Sequence changes in a minibinder against archaeal prefoldin subunit beta

The target is prefoldin subunit beta from Archaea: MTEELPPQLQHQILQLQQIQQQLELLTIRRRQLEGELKETERAISELEKLEPNTVVYKFIGAILAQVNKDKLVEELKDKKETLEMQIKVVQRQEERTRSQLKELRDKIQQALAKRGSKVAG

The starting binder is: SVFATVPRPPEVLAEVRRAYRRFLRREQQRRQREGDGEAAERRRDARLHAVLQRLAAKHPGNLQVIRAAPQ

A model of the two together, with the target as the first chain:
């Protein structure tokens, strides 16, 4: 017949696949946030190199809004802090998910080894 | 978001305003297809950044374009 594994072990393998997918999504999210952080840091650096009286345009809908350089830098620094916090949250979620994945893999491997011994015996 | 320094030469400023008007006209058609989600906004900002960077390359020292990721 086609079914070679106990239902409990089949369930654990499905759980493994779900946890693996969850980890992949978390990794993608973290990399996206890290890219946004790098772009924000570069923008802050470029704005801080501008002369103190530099007027900057922000492109809003149909208009070019003139914005205060120092206020924009402050806003971007607030965004940087938010991104740093979000990255730490996702990193902790990744770490927990990675630990869950390792534990479940170890349980499945042990069950498969035990099953091979039982079948042989 | 996209930002740019205000160019001092009036002809360069006029070019920036014209380029942005053309960009907005093209984007109105795309907005009907792409919608208003975060991913669409990122793509729109990337296209605007590219337009302004090409313009900045034509006017070295007179226009600097700065991009920060939207969120």
């Amino acid at each position: 017949m086609t079914e070679e594994l106990p239902p409990q072990l089949q369930h654990q393998i499905l759980q493994l696949q779900q946890i693996q997918q969850q980890l992949e999504l978390l990794t993608i999210r973290r990399r996206q946030l890290e890219g946004e952080l790098k772009e924000t840091e570069r923008a802050i650096s470029e704005l801080e190199k501008l002369e103190p009286n530099t007027v900057v345009y922000k492109f809003i809908g149909a208009i070019l809004a003139q914005v205060n350089k120092d206020k924009l830098v402050e806003e971007l620094k607030d965004k940087k802090e938010t991104l740093e916090m979000q990255i730490k949250v996702v990193q902790r979620q990744e770490e927990r998910t990675r630990s869950q994945l390792k534990e479940l893999r170890d349980k499945i491997q042990q069950a498969l080894a035990k099953r091979g011994s039982k079948v042989a015996g | 978001s996209v930002f740019a320094t205000v160019p001092r030469p009036p002809e360069v400023l006029a070019e920036v305003r014209r380029a942005y008007r053309r960009f907005l006209r093209r984007e109105q058609q795309r907005r009907q297809r792409e919608g208003d989600g975060e991913a669409a906004e990122r793509r729109r900002d990337a296209r605007l950044h590219a337009v302004l960077q090409r313009l900045a390359a034509k006017h070295p020292g007179n226009l600097q374009v700065i991009r920060a990721a939207p969120q």

Every structure and binding effect described here is computed, and none has been measured.

The first design is A69D. Ala69, in the binder's tail, rests against the target's Glu36 and Glu39 and hydrogen-bonds through its backbone to Glu39 and Lys79. The variant is predicted to lower affinity. Asp69 only grazes the target's Gly35 and Glu39, the hydrogen bonds go, and binder Val16 leaves target Phe59. The acidic patch probably repels another carboxylate, and the starting binder remains the parent sequence.

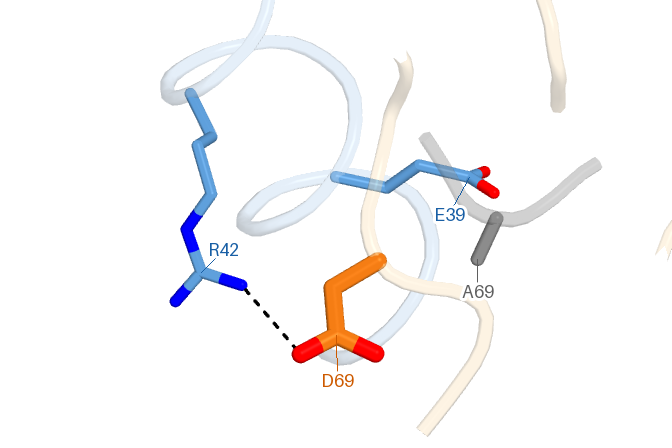
A69D near the target's Glu39 and Arg42, with the old binder laid onto the new pose, the old side chain gray, the new one orange and target residues blue. Each close-up shows one of several predicted models, with close polar atoms joined by dashes; the text counts only contacts that most of the models share.

Next is Q71E, at the binder's last residue, which brushes the target's Lys79. The calculation places it level with the parent sequence. Glu71 is just as loosely associated with the lysine, perhaps because a chain end is too mobile to hold a salt bridge. Gln71 stays.

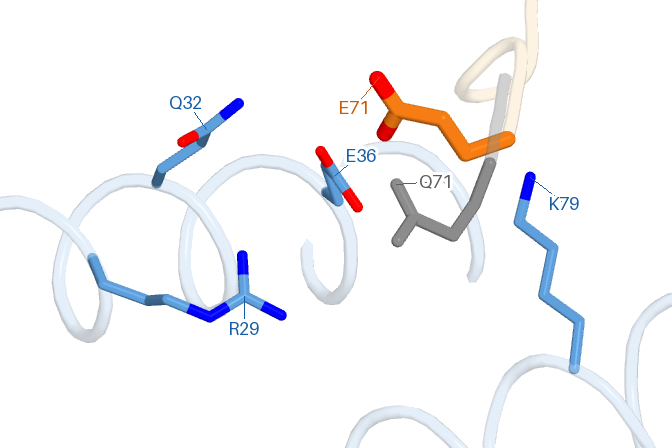
Q71E with the target's Gln32, Glu36 and Lys79.

L48F changes a leucine in the binder's second helix that leans on target Phe59. Predicted binding holds steady, and the swap is not kept. Phe48 meets the same ring, so either hydrophobic residue seems to serve. Elsewhere the changes may cancel: binder Val6 and Arg17 gain contacts, while Tyr20 loses target Leu64 and Arg42 loses its salt bridge to target Glu36.

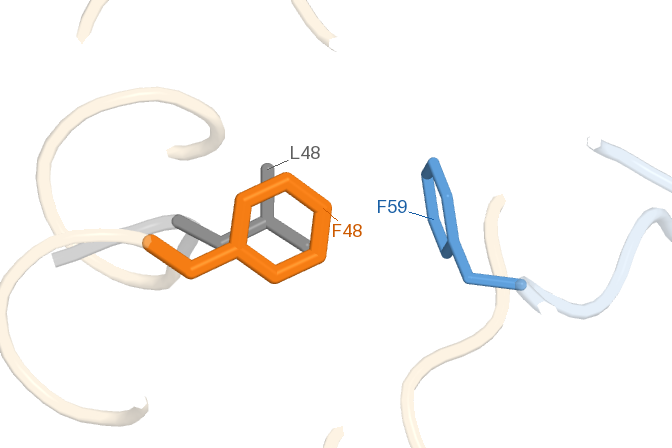
L48F beside the target's Phe59.

In H49D/Q64N/A69P, binder His49 has no lasting target contact, Gln64 skims the target's Glu46 and Leu50, and Ala69 sits on Glu36 and Glu39. This binder is expected to grip the target better and becomes the parent sequence. Neither Asp49 nor Asn64 engages the target. Pro69 gives up the alanine's backbone hydrogen bonds but adds target Thr40 to the two glutamates. Binder Val2 gains target Lys58, and the Arg42 salt bridge goes. A compact, rigid proline may settle the tail, though the three swaps cannot be separated.

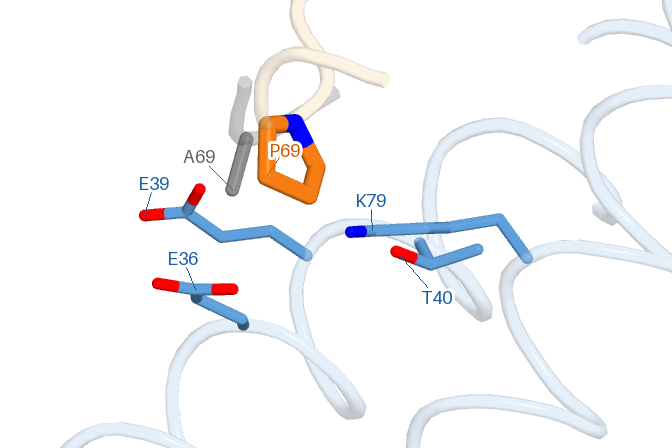
A69P with the target's Glu36, Glu39, Thr40 and Lys79.

P7N replaces the proline that ends the binder's first strand and lies against target Tyr57. The predicted effect on affinity is detrimental. Asn7 leaves the tyrosine and only brushes target Thr54. The strand also slips, so that binder Val2 pairs with target Phe59 where Phe3 does in the parent sequence. Proline probably helps fix this register, and it stays.

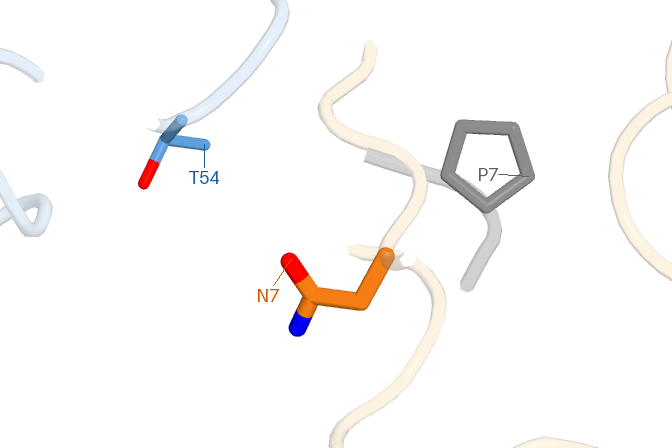
P7N near the target's Thr54, with the old binder laid onto the new pose.

V6I/V65L/R67S alters three lightly engaged strand residues: Val6 near the target's Leu50 and Thr54 to Val56, Val65 near Glu46, and Arg67 near Glu39 and Ala43. The variant is predicted to reduce affinity sharply and is dropped. The binder has no reliable placement on the target, so there are no contacts from which to assign blame.

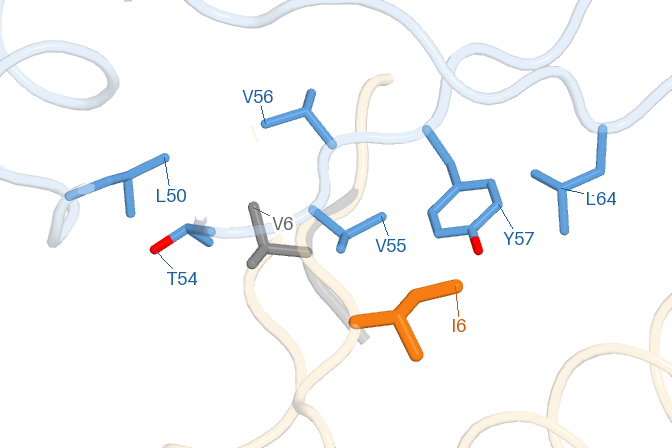
V6I with the target's Leu50, Thr54, Val55 and Val56.

R8D/Y20F/A68T comes next. Binder Arg8 grazes target Leu50, and Ala68 grazes Glu39, Ala43 and Leu76. Tyr20, in the first helix, covers the target's Phe59, Ala62 and Leu64 and hydrogen-bonds to the Gly61 backbone. The design falls below the parent sequence in predicted binding. Asp8 makes no lasting contact, Thr68 meets target Leu76, and Phe20 trades Leu64 for Ile63 and, lacking a hydroxyl, loses the hydrogen bond. The first strand slips again. Either loss could contribute, and none of the swaps is kept.

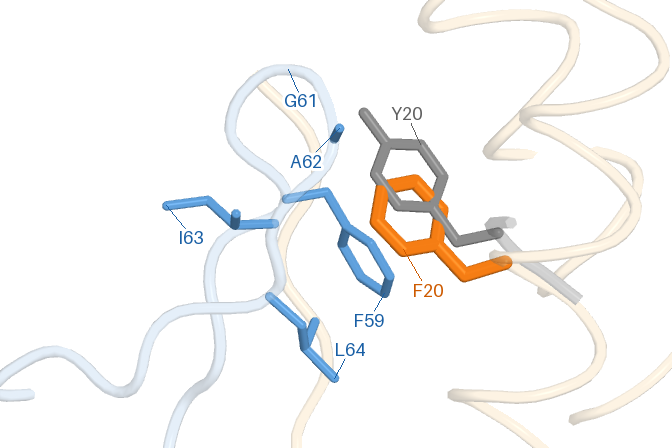
Y20F with the target's Phe59, Gly61, Ala62, Ile63 and Leu64.

A4Y enlarges a first-strand alanine that makes only glancing contact with the target's Val56 to Phe59 and Leu72. Predicted binding improves. Tyr4 lies firmly against the target's Val56, Tyr57, Lys58 and Leu72, and binder Ile66 gains target Glu46, although Arg17 loses a hydrogen bond to the target's Leu64 backbone. The ring appears to fill a largely nonpolar space between target strand and helix that a methyl leaves empty. This is the new parent sequence.

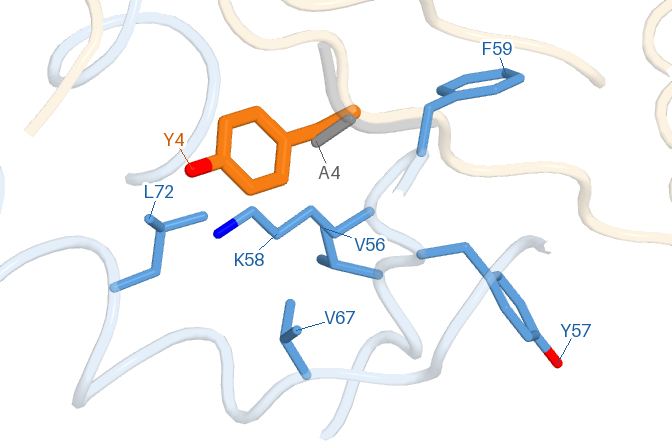
A4Y among the target's Val56, Tyr57, Lys58 and Leu72.

In P7F/Y20K/L24W, binder Pro7 starts on target Tyr57, Tyr20 on the turn from Phe59 to Leu64, and Leu24 on Ala62. The modelled binder grips the target much worse and is set aside. Phe7 keeps Tyr57, Lys20 and Trp24 both hydrogen-bond to the target's Gly61 backbone, and Lys20 also bonds to that of Ile63. However, binder Leu13 and Val16 lose Tyr57 and Phe59, suggesting that the new bonds cannot repay a disturbed hydrophobic fit.

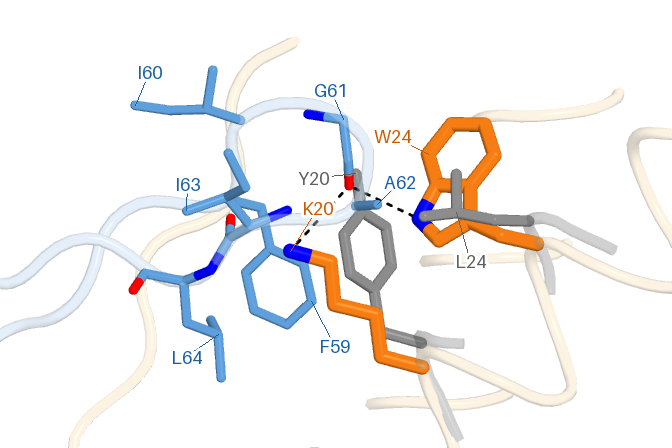
Y20K and L24W around the target's Phe59, Gly61, Ala62 and Ile63.

P7M/P69Y/P70Q removes three binder prolines: Pro7 on target Tyr57, Pro69 on Glu36, Glu39 and Thr40, and Pro70 loosely beside Lys79. The expected effect on affinity is strongly detrimental. Met7 reaches the target's Tyr57 and Leu64, Tyr69 loses Thr40 but makes a backbone hydrogen bond to Lys79, and Gln70 remains peripheral. The contacts hardly explain so large a drop; lost backbone rigidity might. The prolines stay.

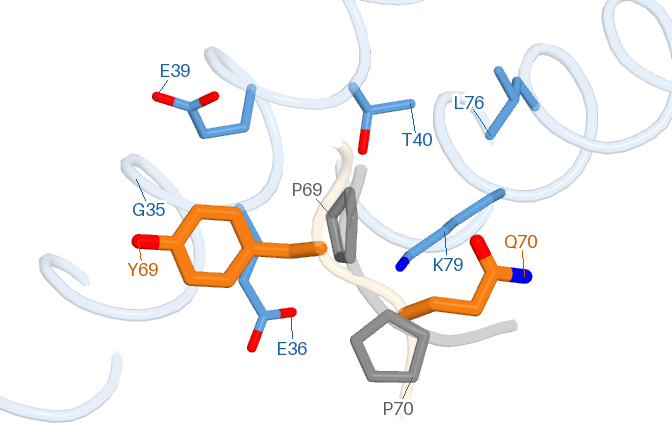
P69Y and P70Q near the target's Glu36, Glu39, Thr40 and Lys79.

R26Q changes a first-helix arginine with no persistent target contact. In the modelled complex, the variant is neutral for affinity. Gln26 is equally uninvolved, so charge here seems to matter little, and the parent sequence is unchanged.

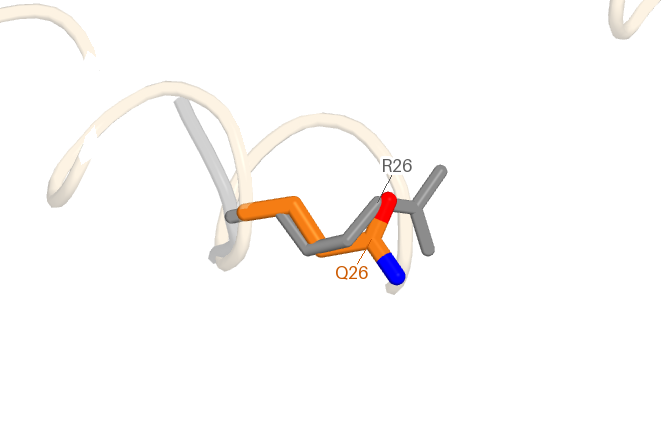
R26Q, with no target residue close enough to be drawn.

R67S/P69K/Q71V reworks the binder's C-terminal end. Arg67 now forms a salt bridge with target Glu39, Pro69 covers Glu36, Glu39 and Thr40, and Gln71 skims Glu75, Leu76 and Lys79. The prediction puts this design far below the parent sequence, which stands. Ser67 loses the bridge, Lys69 retains only Glu36, and Val71 picks up Glu75. Binder Phe3 also loses its backbone bond to target Phe59. A lysine beside the acidic patch apparently cannot offset these losses.

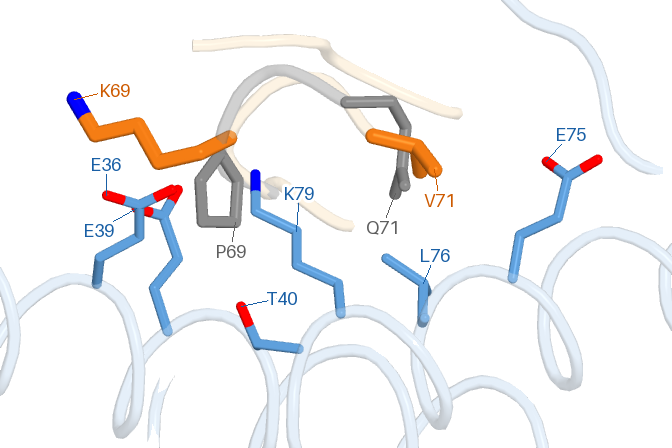
P69K and Q71V with the target's Glu36, Glu39, Thr40 and Glu75.

L13I swaps a first-helix leucine that rests on target Tyr57 for its isomer. Binding is predicted to weaken, so the leucine stays. Ile13 still meets the tyrosine, leaving the loss unexplained by contacts alone. A beta-branched side chain may suit the helix, or the fit against the ring, less well.

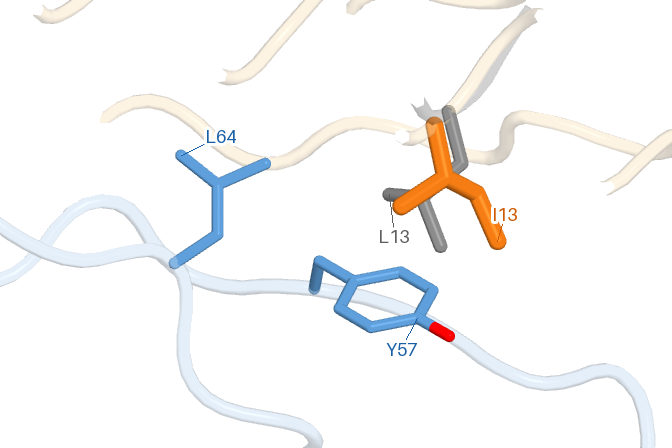
L13I beside the target's Tyr57 and Leu64.

Q71A trims the binder's terminal glutamine, loosely placed by the target's Glu75, Leu76 and Lys79. This binder is expected to grip about as well as before, and is not carried forward. Ala71 only brushes Lys79. As with Q71E, this side chain seems to contribute little.

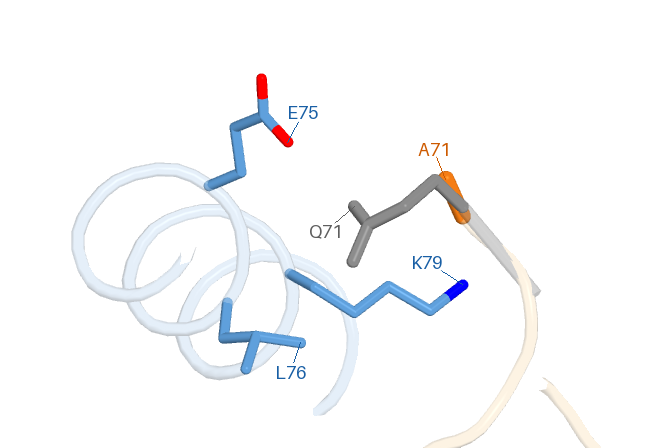
Q71A near the target's Glu75, Leu76 and Lys79.

T5S/V16F/L52N changes three binder residues that converge on target Phe59, with Thr5 also pairing through its backbone with Tyr57. The computed effect on affinity is severely detrimental, and the design is discarded. No dependable bound arrangement emerges. Shrinking one side chain, enlarging another and making the third polar plausibly wrecks the pocket around Phe59, but their separate effects are unknown.

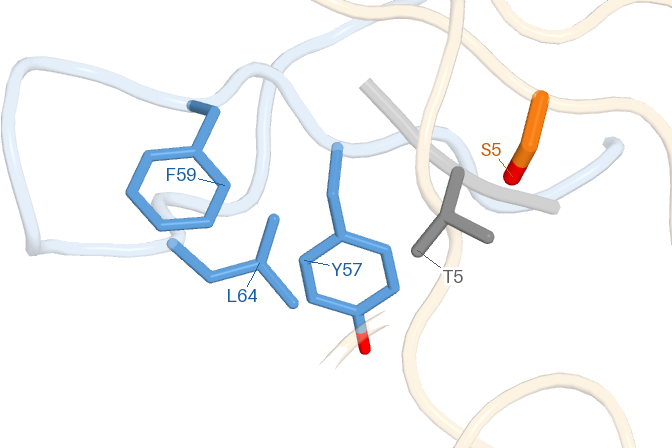
T5S with the target's Tyr57, Phe59 and Leu64.

R67Q changes only the second-strand arginine that forms the salt bridge with target Glu39. The variant is predicted to reduce affinity. Gln67, shorter and uncharged, merely grazes the target's Glu39 and Ala43. This argues that the charge pair matters, and may explain part of the drop with R67S/P69K/Q71V. Arg67 is retained.

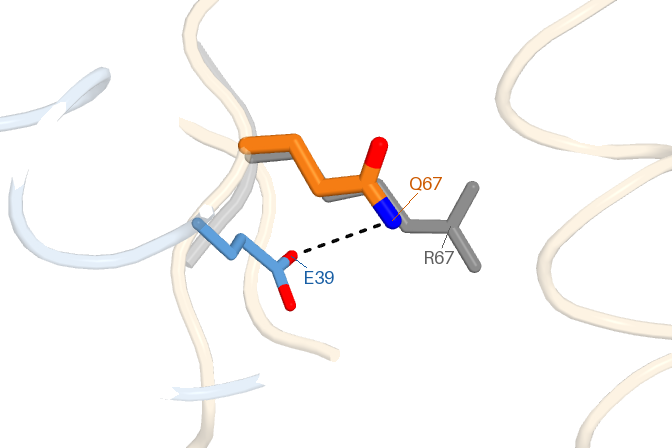
R67Q beside the target's Glu39.

R17K/L24M/L52I makes three conservative helix swaps. Binder Arg17 lightly contacts the target's Tyr57 and Leu64, Leu24 sits on Ala62, and Leu52 on Phe59. Predicted binding comes out below that of the parent sequence, which is kept. Lys17 loses touch with the target, Met24 adds Gly61, and Ile52 keeps Phe59. These modest changes point to no clear cause.

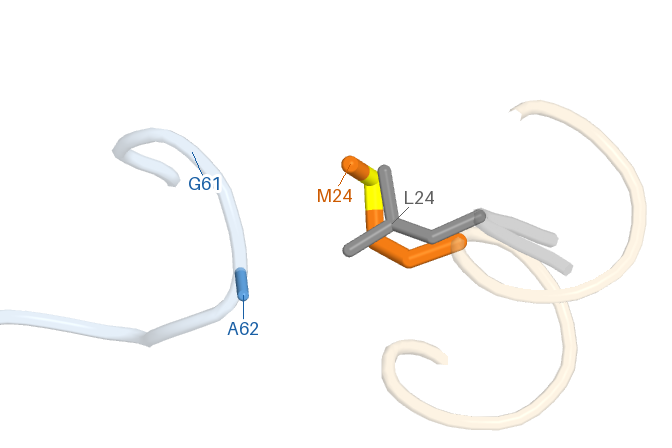
R17K/L24M/L52I, showing L24M with the target's Gly61 and Ala62.

A68H enlarges a second-strand alanine lying loosely by the target's Glu39, Ala43 and Leu76. Predicted binding weakens greatly, and the swap is rejected. His68 presses on Leu76, while the binder's neighboring Arg67 loses its salt bridge to Glu39. The extra bulk probably displaces the strand, which would also fit the earlier design carrying Thr68.

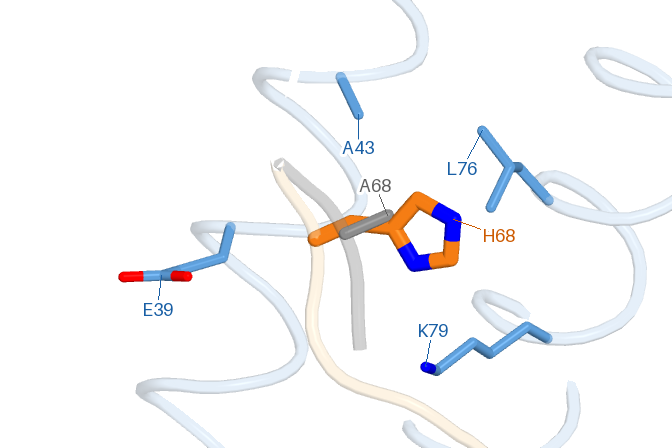
A68H among the target's Glu39, Ala43, Leu76 and Lys79.

T5V replaces the hydroxyl of binder Thr5 with a methyl, at a residue that pairs with the target's Tyr57 backbone and rests on Phe59. The binder is predicted to grip the target better, and the swap is kept. Val5 makes the same contacts, so the gain presumably comes from placing a fully nonpolar, strand-favoring side chain against the ring.

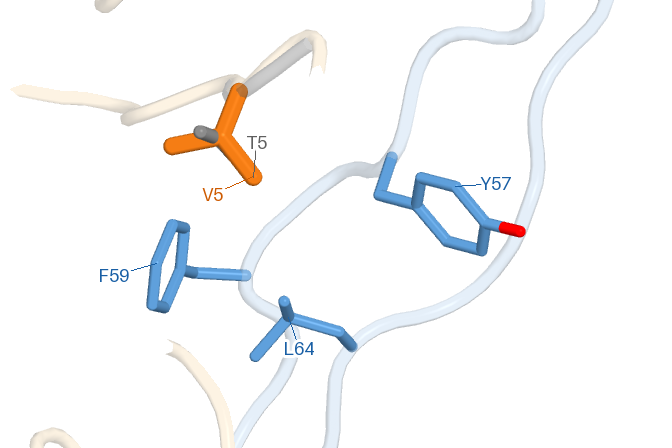
T5V with the target's Tyr57, Phe59 and Leu64.

The best design overall carries A4Y/T5V/H49D/Q64N/A69P. It has a confidently modelled interface and is predicted to bind far better than the starting binder.

Its sequence is: SVFYVVPRPPEVLAEVRRAYRRFLRREQQRRQREGDGEAAERRRDARLDAVLQRLAAKHPGNLNVIRAPPQ

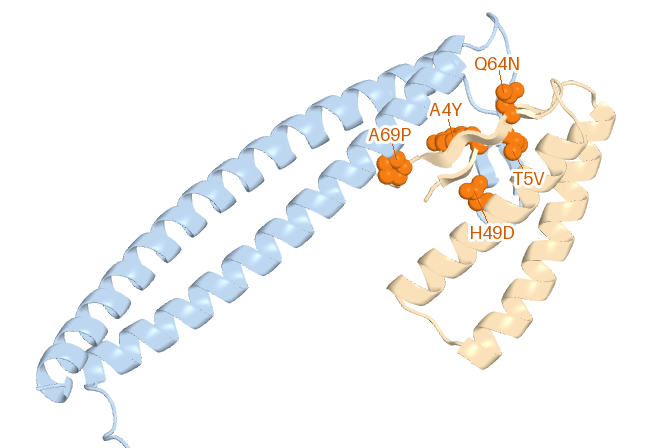
The final complex, with the target pale blue, the binder pale orange and side chains that differ from the start as orange spheres.

The predictions favor a binder that extends the target's sheet, with the backbones of binder Phe3 and Val5 paired to target Phe59 and Tyr57. On that strand they favor tyrosine at position 4 to fill the space by target Val56, Lys58 and Leu72, valine at 5 and proline at 7. The target's two aromatic rings call for closely fitted hydrophobic cover, supplied by binder Leu13 on Tyr57 and by Val16, Tyr20 and Leu52 on Phe59. Tyr20 also bonds to the target's Gly61 backbone, though its importance is never tested alone.

Along the target's helix, the favored binder puts Ile66 on Ala43, Glu46 and Leu47, an arginine at 67 to pair with Glu39, a small residue at 68, and proline at 69 over Glu36, Glu39 and Thr40. Binder positions 26, 48 and 71 tolerate the single swaps tried. The predictions discourage an acid at 69, bulk at 68, loss of the charge at 67, isoleucine at 13 and replacement of Pro7.